# Reshaping an antibody Fv against a Mameliella leucine-rich repeat protein

The target is a leucine-rich repeat domain-containing protein from an unclassified Mameliella, and the sequence may represent a single domain. The binding site is mostly helical, with a few loop residues.

Target sequence: MEDEERLQELWLDGTAVTDLSPLARCRGLRQLSIRRTGVTDLSPLKGLPKLAVLDLTGSQVQDLRPILGLPALCEGEGEVGISFEDTPAALRDRALARIAETEDPEVRASDLVDHLTGGARLTGWRGDA

Starting antibody Fv: VH: EVQLVESGPGLVKPSETLSLTCTVSRFIDDYDYLTWIRQPPGKGLEWIGGIFVVGLTFYSSWAKSRVTISVDTSKNQFSLKLSSVTAADTAVYYCARGNLNTPPGPFAFDLWGQGTLVTVSS VL: DIQMTQSPSSLSASVGDRVTITCQSIKSIRDNRLGWYQQKPGKAPKLLIYEASSLQSGVPSRFSGSGSGTDFTLTISSLQPEDFATYYCAGYDFSSRQLTFGQGTKVEIK

All structures and binding effects here are computed, and only experiments could confirm them. Numbering is sequential along each chain, and antibody residues are labeled heavy or light.

At the outset, the heavy chain contacts the target around R65, L68 and T117, while the light chain reaches target C74, D114, G118 and L122. Each trial mutates the current lead, the best design so far, and is compared with it.

## Trial 1: light Y50→F and F94→Y

Light Y50 is a framework residue with no steady target contact, while light F94 in CDR-L3 rests against target D114 and G118. According to the prediction, the pair makes the antibody better at holding the target, and it is carried forward.

Light Y94 keeps the same partners, light F50 remains unengaged, and light E51 loses target L122. These contacts do not explain the gain, and neither mutation can be credited alone.

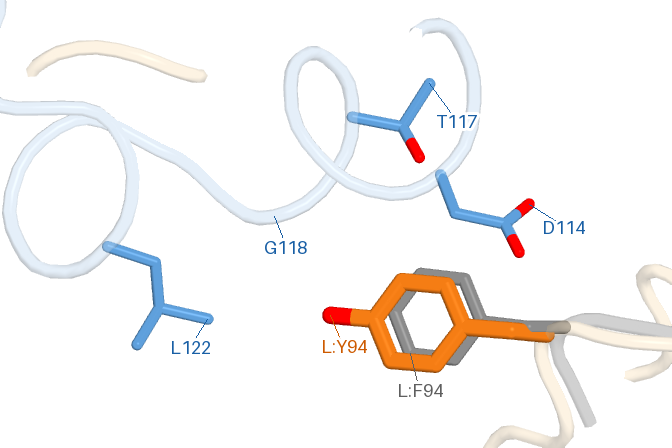
Light F94→Y near target D114 and G118, with the old side chain gray, the new one orange and target residues blue. Throughout, dashed lines are the polar contacts of just the one model drawn; a bond that most other predictions lack is treated as absent in the text.

## Trial 2: heavy G55→E and light Y94→H

Heavy G55 in CDR-H2 grazes target L68 and G69, and light Y94 lies against target D114 and G118. The predicted effect on binding is strongly negative, so both mutations are dropped.

The pose shifts. Heavy E55 only brushes target P71 and E75, and light H94 loses target G118. Light R33 trades its hydrogen bond to that glycine for bonds to target D114, while heavy V54 loses target K46. A glutamate near another acid may be unwelcome, but the smaller histidine could also contribute.

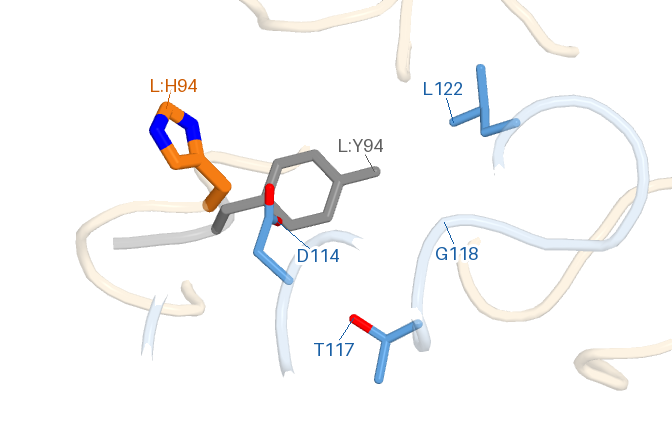
Light Y94→H beside target D114, T117 and G118.

## Trial 3: heavy F52→R and F107→P

Heavy F52 in CDR-H2 and heavy F107 in CDR-H3 both press against target T117. One would expect this variant to bind far more weakly than the current lead, and it is set aside.

The model cannot place the antibody reliably. Plausibly, neither a charged arginine nor a backbone-restricting proline covers the threonine as an aromatic ring does, though their effects cannot be separated.

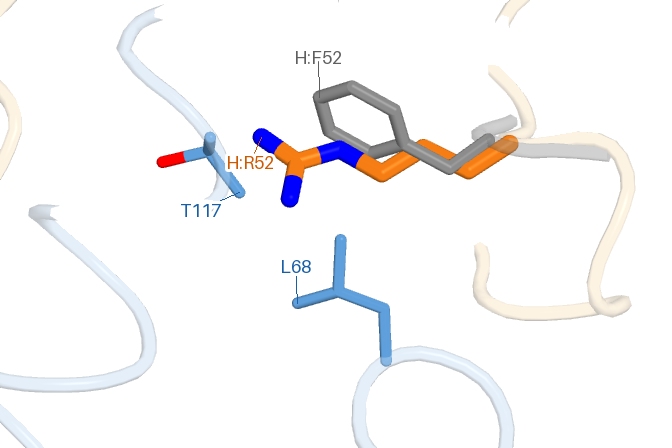
Heavy F52→R near target L68 and T117, with the variant overlaid on the earlier design's pose.

## Trial 4: heavy F52→G and light Y94→F

This pair removes the heavy F52 ring from target T117 and the hydroxyl from light Y94, which sits against target D114 and G118. The computed call on binding is highly unfavorable, and the current lead stays.

No dependable pose emerges. Since the starting design engages the target with light F94, the gap left at heavy 52 is the likelier cause, although it is not tested alone.

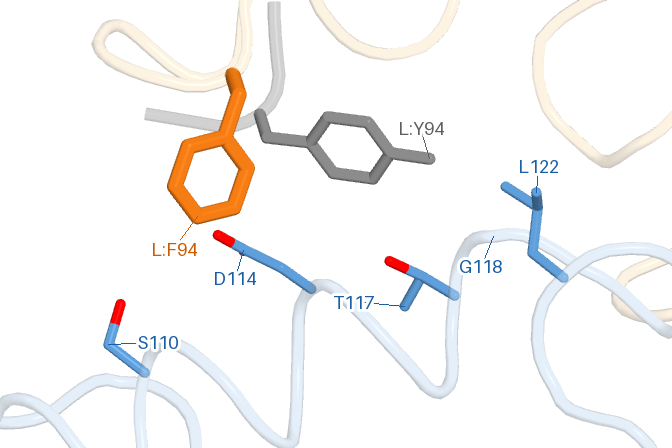
Light Y94→F near target D114 and G118, with the variant overlaid on the earlier design's pose.

## Trial 5: heavy V54→G

Heavy V54 in CDR-H2 nestles against target K46 and L68. With glycine there, predicted target engagement falls sharply, so valine is retained.

This single mutation leaves the binding arrangement uncertain. Valine probably supplies needed nonpolar contact with the leucine and the lysine's hydrocarbon stem, and glycine may also loosen the loop.

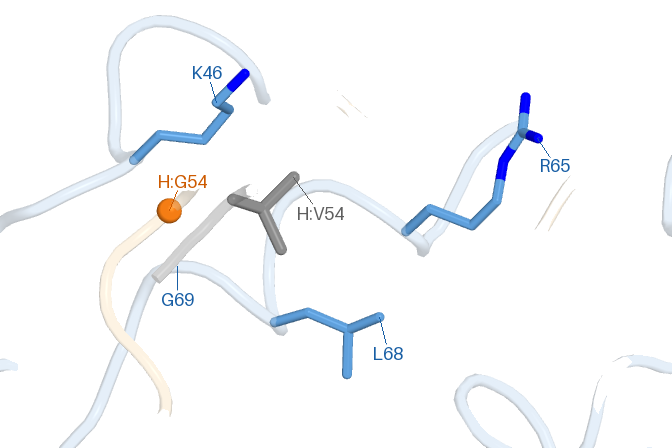
Heavy V54→G near target K46, L68 and G69.

## Trial 6: light R33→L and R97→I

Light R33 in CDR-L1 lies against target G118 and hydrogen-bonds to its backbone. Light R97 in CDR-L3 bonds to the backbone of target C74. The prediction is that the pair leaves the antibody much worse at holding the target, and both arginines stay.

The model finds no convincing pose. Leucine and isoleucine side chains cannot donate hydrogen bonds, which suggests that at least one of these polar links matters.

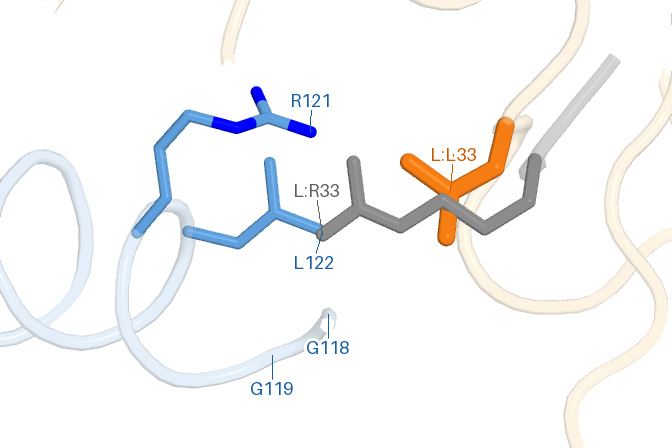
Light R33→L near target G118, G119 and L122.

## Trial 7: heavy N101→D

Heavy N101 in CDR-H3 hydrogen-bonds to target R65. The modeled effect of aspartate on binding is positive, and the variant becomes the current lead.

Heavy D101 forms a salt bridge with the same arginine. Adding a complementary charge with almost no change in shape likely explains the gain, even though heavy P106 loses contact with target G118.

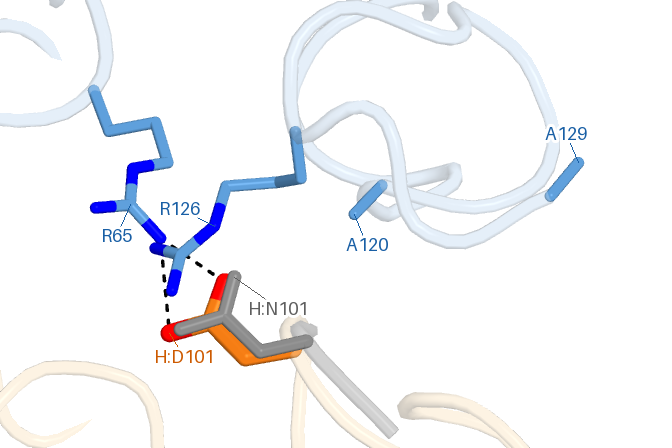
Heavy N101→D beside target R65 and A120.

## Trial 8: heavy L100→I and light D31→N

Heavy L100 in CDR-H3 leans on target T117, and light D31 in CDR-L1 on target L122. One would expect much weaker binding than with the current lead, so neither mutation is kept.

Heavy I100 merely skims target L68 and L116. Light N31 still meets target L122, but light R33 swings from target G118 to D114. Isoleucine branches closer to the backbone and may fit poorly here, though the lost light-chain charge could matter too.

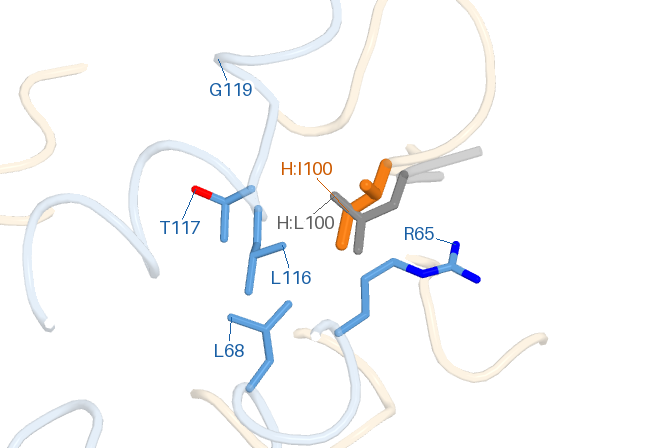
Heavy L100→I among target R65, L68, L116 and T117.

## Trial 9: heavy I28→L and A108→G

Neither heavy I28 in CDR-H1 nor heavy A108 in CDR-H3 makes steady contact with the target. Evaluated for binding, the pair receives a favorable prediction and joins the current lead.

The new residues also stay out of contact, and heavy F107 eases away from target T117. A change in loop shape is possible, but the contacts offer no explanation.

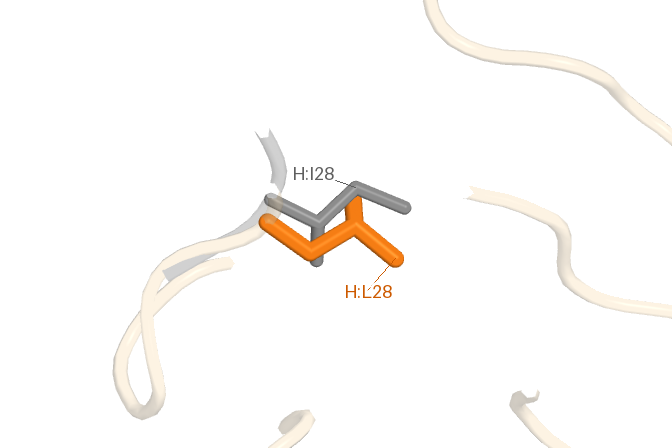
Heavy I28→L, with no target residue close enough to draw.

## Trial 10: heavy F107→R and light Y94→F

Heavy F107 now only grazes target T117, while light Y94 rests on target D114 and G118. Computed target engagement is greatly reduced relative to the current lead, and the pair is discarded.

Heavy R107 finds no steady partner, and light F94 meets target V113 and D114 in a shifted pose. Heavy L56 loses its backbone bond to target L68, and heavy L100 loses target R65. An unpaired charge may disturb CDR-H3, but the missing tyrosine hydroxyl cannot be ruled out.

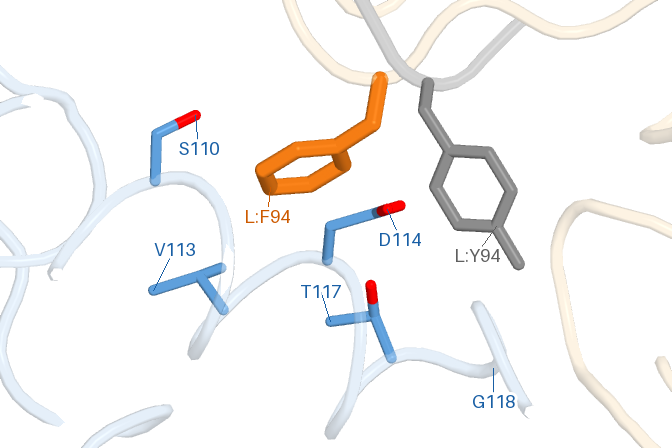
Light Y94→F near target V113, D114 and G118.

## Trial 11: heavy F52→I

Isoleucine replaces the heavy F52 ring that covers target T117. According to the prediction, the antibody becomes worse at holding the target, so phenylalanine stays.

Heavy I52 makes only glancing contact with target L68 and T117. Together with the arginine and glycine variants, this suggests that the position needs the reach of a broad ring as well as hydrophobicity.

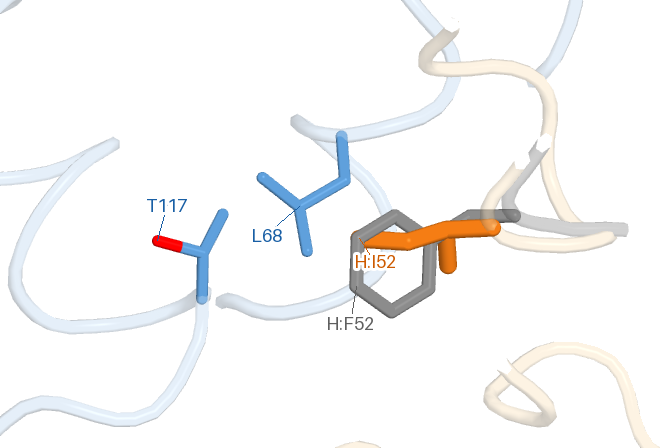
Heavy F52→I beside target L68 and T117.

## Trial 12: heavy L56→Y and F58→L

In CDR-H2, heavy L56 touches target L68 and C74 and shares a backbone hydrogen bond with L68. Heavy F58 has no steady target contact. The predicted effect on binding is positive, and both mutations are carried forward.

Heavy Y56 preserves those interactions and extends to target V113 and T117, while heavy L58 remains unengaged. Light R33 gains a bond to the target T117 backbone, light R97 moves from target C74 to S110, and light R30 loses its salt bridge to target D114. The larger ring plausibly fills space between helices, although its contribution is not isolated.

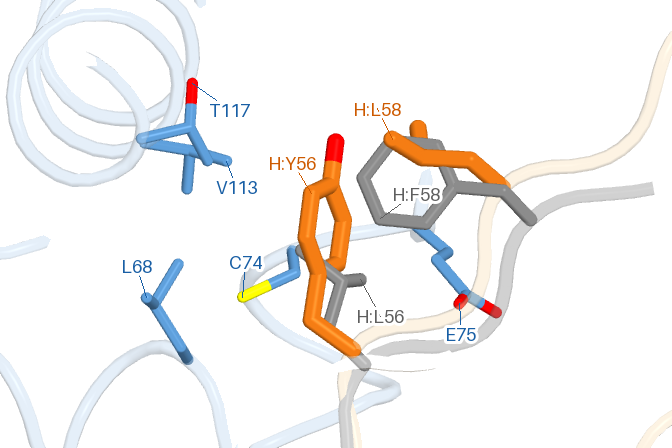
Heavy L56→Y and F58→L, with target L68, C74, V113 and T117.

## Trial 13: heavy G55→R

Heavy G55 sits at the fringe of target L68 and G69. One would expect the arginine variant to bind more weakly than the current lead, which is retained.

Heavy R55 only brushes target L68, and neighboring heavy Y56 loses its backbone bond to that residue. Since the glutamate variant also fares poorly, this loop may depend on glycine's small size or backbone freedom.

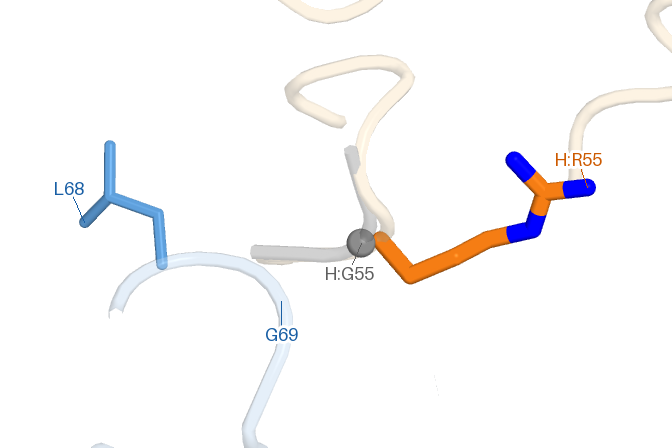
Heavy G55→R near target L68 and G69.

## Trial 14: heavy D101→M

Heavy D101 forms a salt bridge with target R65. The computed call on methionine is unfavorable for binding, and aspartate is kept.

Heavy M101 still lies against the arginine but cannot pair with its charge. Aspartate outperforms both asparagine and methionine, so electrostatic attraction is probably what this position rewards.

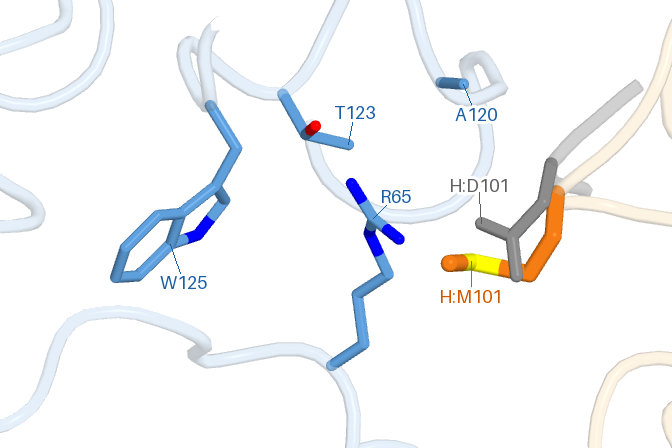
Heavy D101→M near target R65, A120 and W125.

## Trial 15: heavy P103→T

Heavy P103 in CDR-H3 has no lasting target contact. With threonine, modeled engagement is comparable to that of the current lead, which stays unchanged.

Heavy T103 just grazes target R121, apparently too lightly to matter.

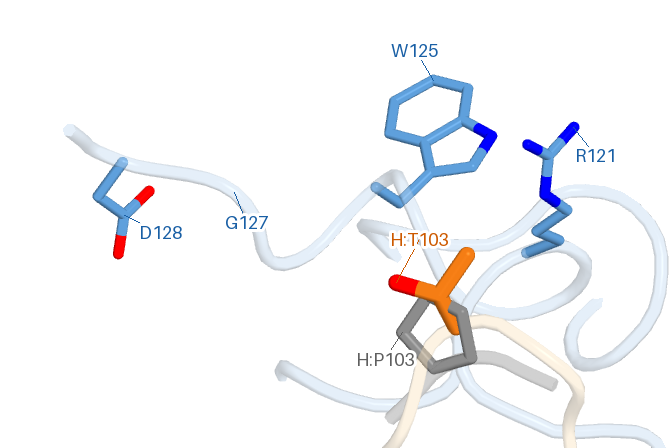
Heavy P103→T near target R121 and W125.

## Trial 16: heavy Y31→D

Heavy Y31 in CDR-H1 rests against target R65. According to the prediction, aspartate makes the antibody far worse at holding the target, and it is not adopted.

Heavy D31 does form a salt bridge with target R65, but heavy L100 loses that arginine and heavy V54 loses target G69. The ring probably supports the surrounding packing, and with heavy D101 already supplying a countercharge, another acid may add little.

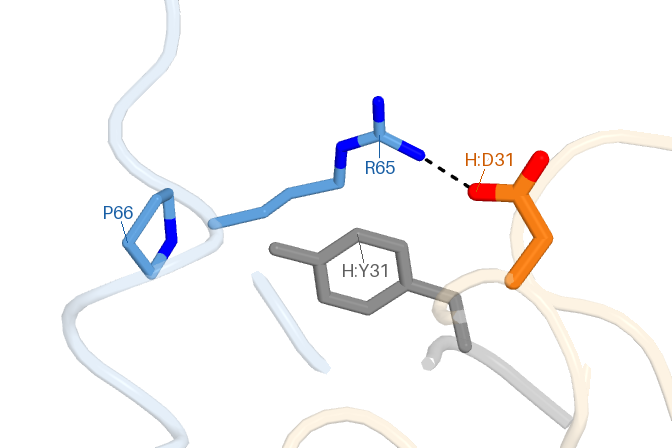
Heavy Y31→D beside target R65 and P66.

## Trial 17: heavy P103→M and P106→L

In CDR-H3, heavy P103 makes no steady contact, and heavy P106 skims target T117 and G119. The predicted effect on binding is negative, so both prolines remain.

Heavy L106 settles against target T117 and heavy M103 finds no partner, while heavy L100 loses target R65 and G119. Removing the prolines may reshape the loop. The tolerated threonine at heavy 103 points toward heavy 106, without proving it.

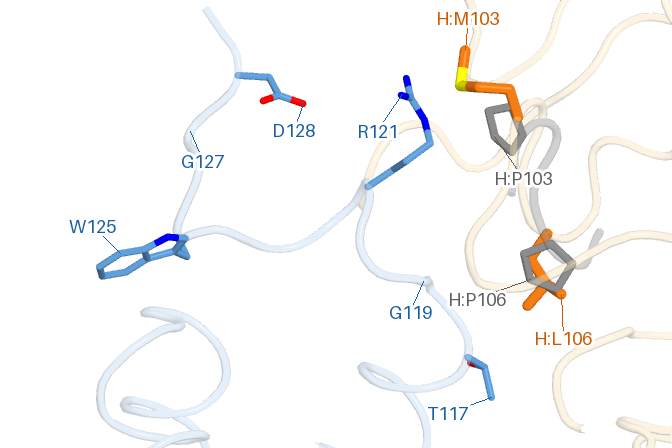
Heavy P103→M and P106→L near target T117, G119, R121 and W125.

## The resulting design

The best design is the lead from trial 12. It carries heavy I28→L, L56→Y, F58→L, N101→D and A108→G, with light Y50→F and F94→Y. It is predicted to bind far better than the start, with a confidently modeled interface.

Final sequence: VH: EVQLVESGPGLVKPSETLSLTCTVSRFLDDYDYLTWIRQPPGKGLEWIGGIFVVGYTLYSSWAKSRVTISVDTSKNQFSLKLSSVTAADTAVYYCARGNLDTPPGPFGFDLWGQGTLVTVSS VL: DIQMTQSPSSLSASVGDRVTITCQSIKSIRDNRLGWYQQKPGKAPKLLIFEASSLQSGVPSRFSGSGSGTDFTLTISSLQPEDFATYYCAGYDYSSRQLTFGQGTKVEIK

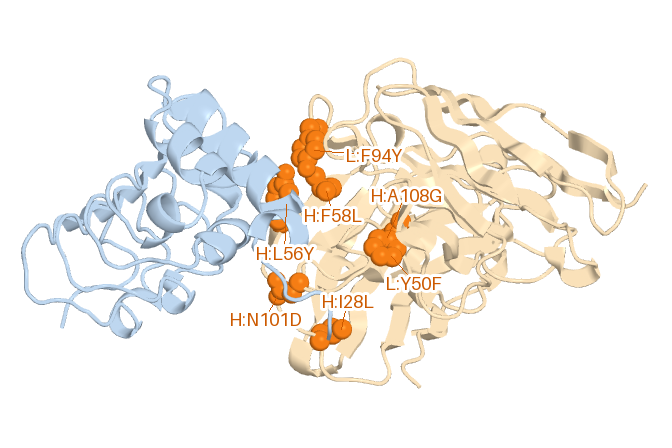
The whole final complex, with the target pale blue, the antibody pale orange and side chains that differ from the start as orange spheres.

## What this target wants from a binder

The predictions favor close packing around target L68 and T117: aromatic rings at heavy 52 and 56, valine at heavy 54 and leucine at heavy 100. Glycine at heavy 55 appears to protect the backbone bond between heavy Y56 and target L68. Target R65 is best met by both a ring at heavy 31 and an acid at heavy 101. Heavy D30 adds a modeled salt bridge to target K46, though no trial tests it.

On the light chain, the favored designs keep R33 bonded to target T117, R97 bonded to target S110 and D114, and Y94 against target D114. That evidence comes from paired mutations, so individual roles are less certain.

The predictions argue against shrinking heavy 52 or 54, putting long charged side chains at heavy 55, making both of those light-chain arginines hydrophobic, or replacing heavy P103 and P106 together. They favor a new salt bridge where it preserves the existing fit, and disfavor one that costs a well-packed ring.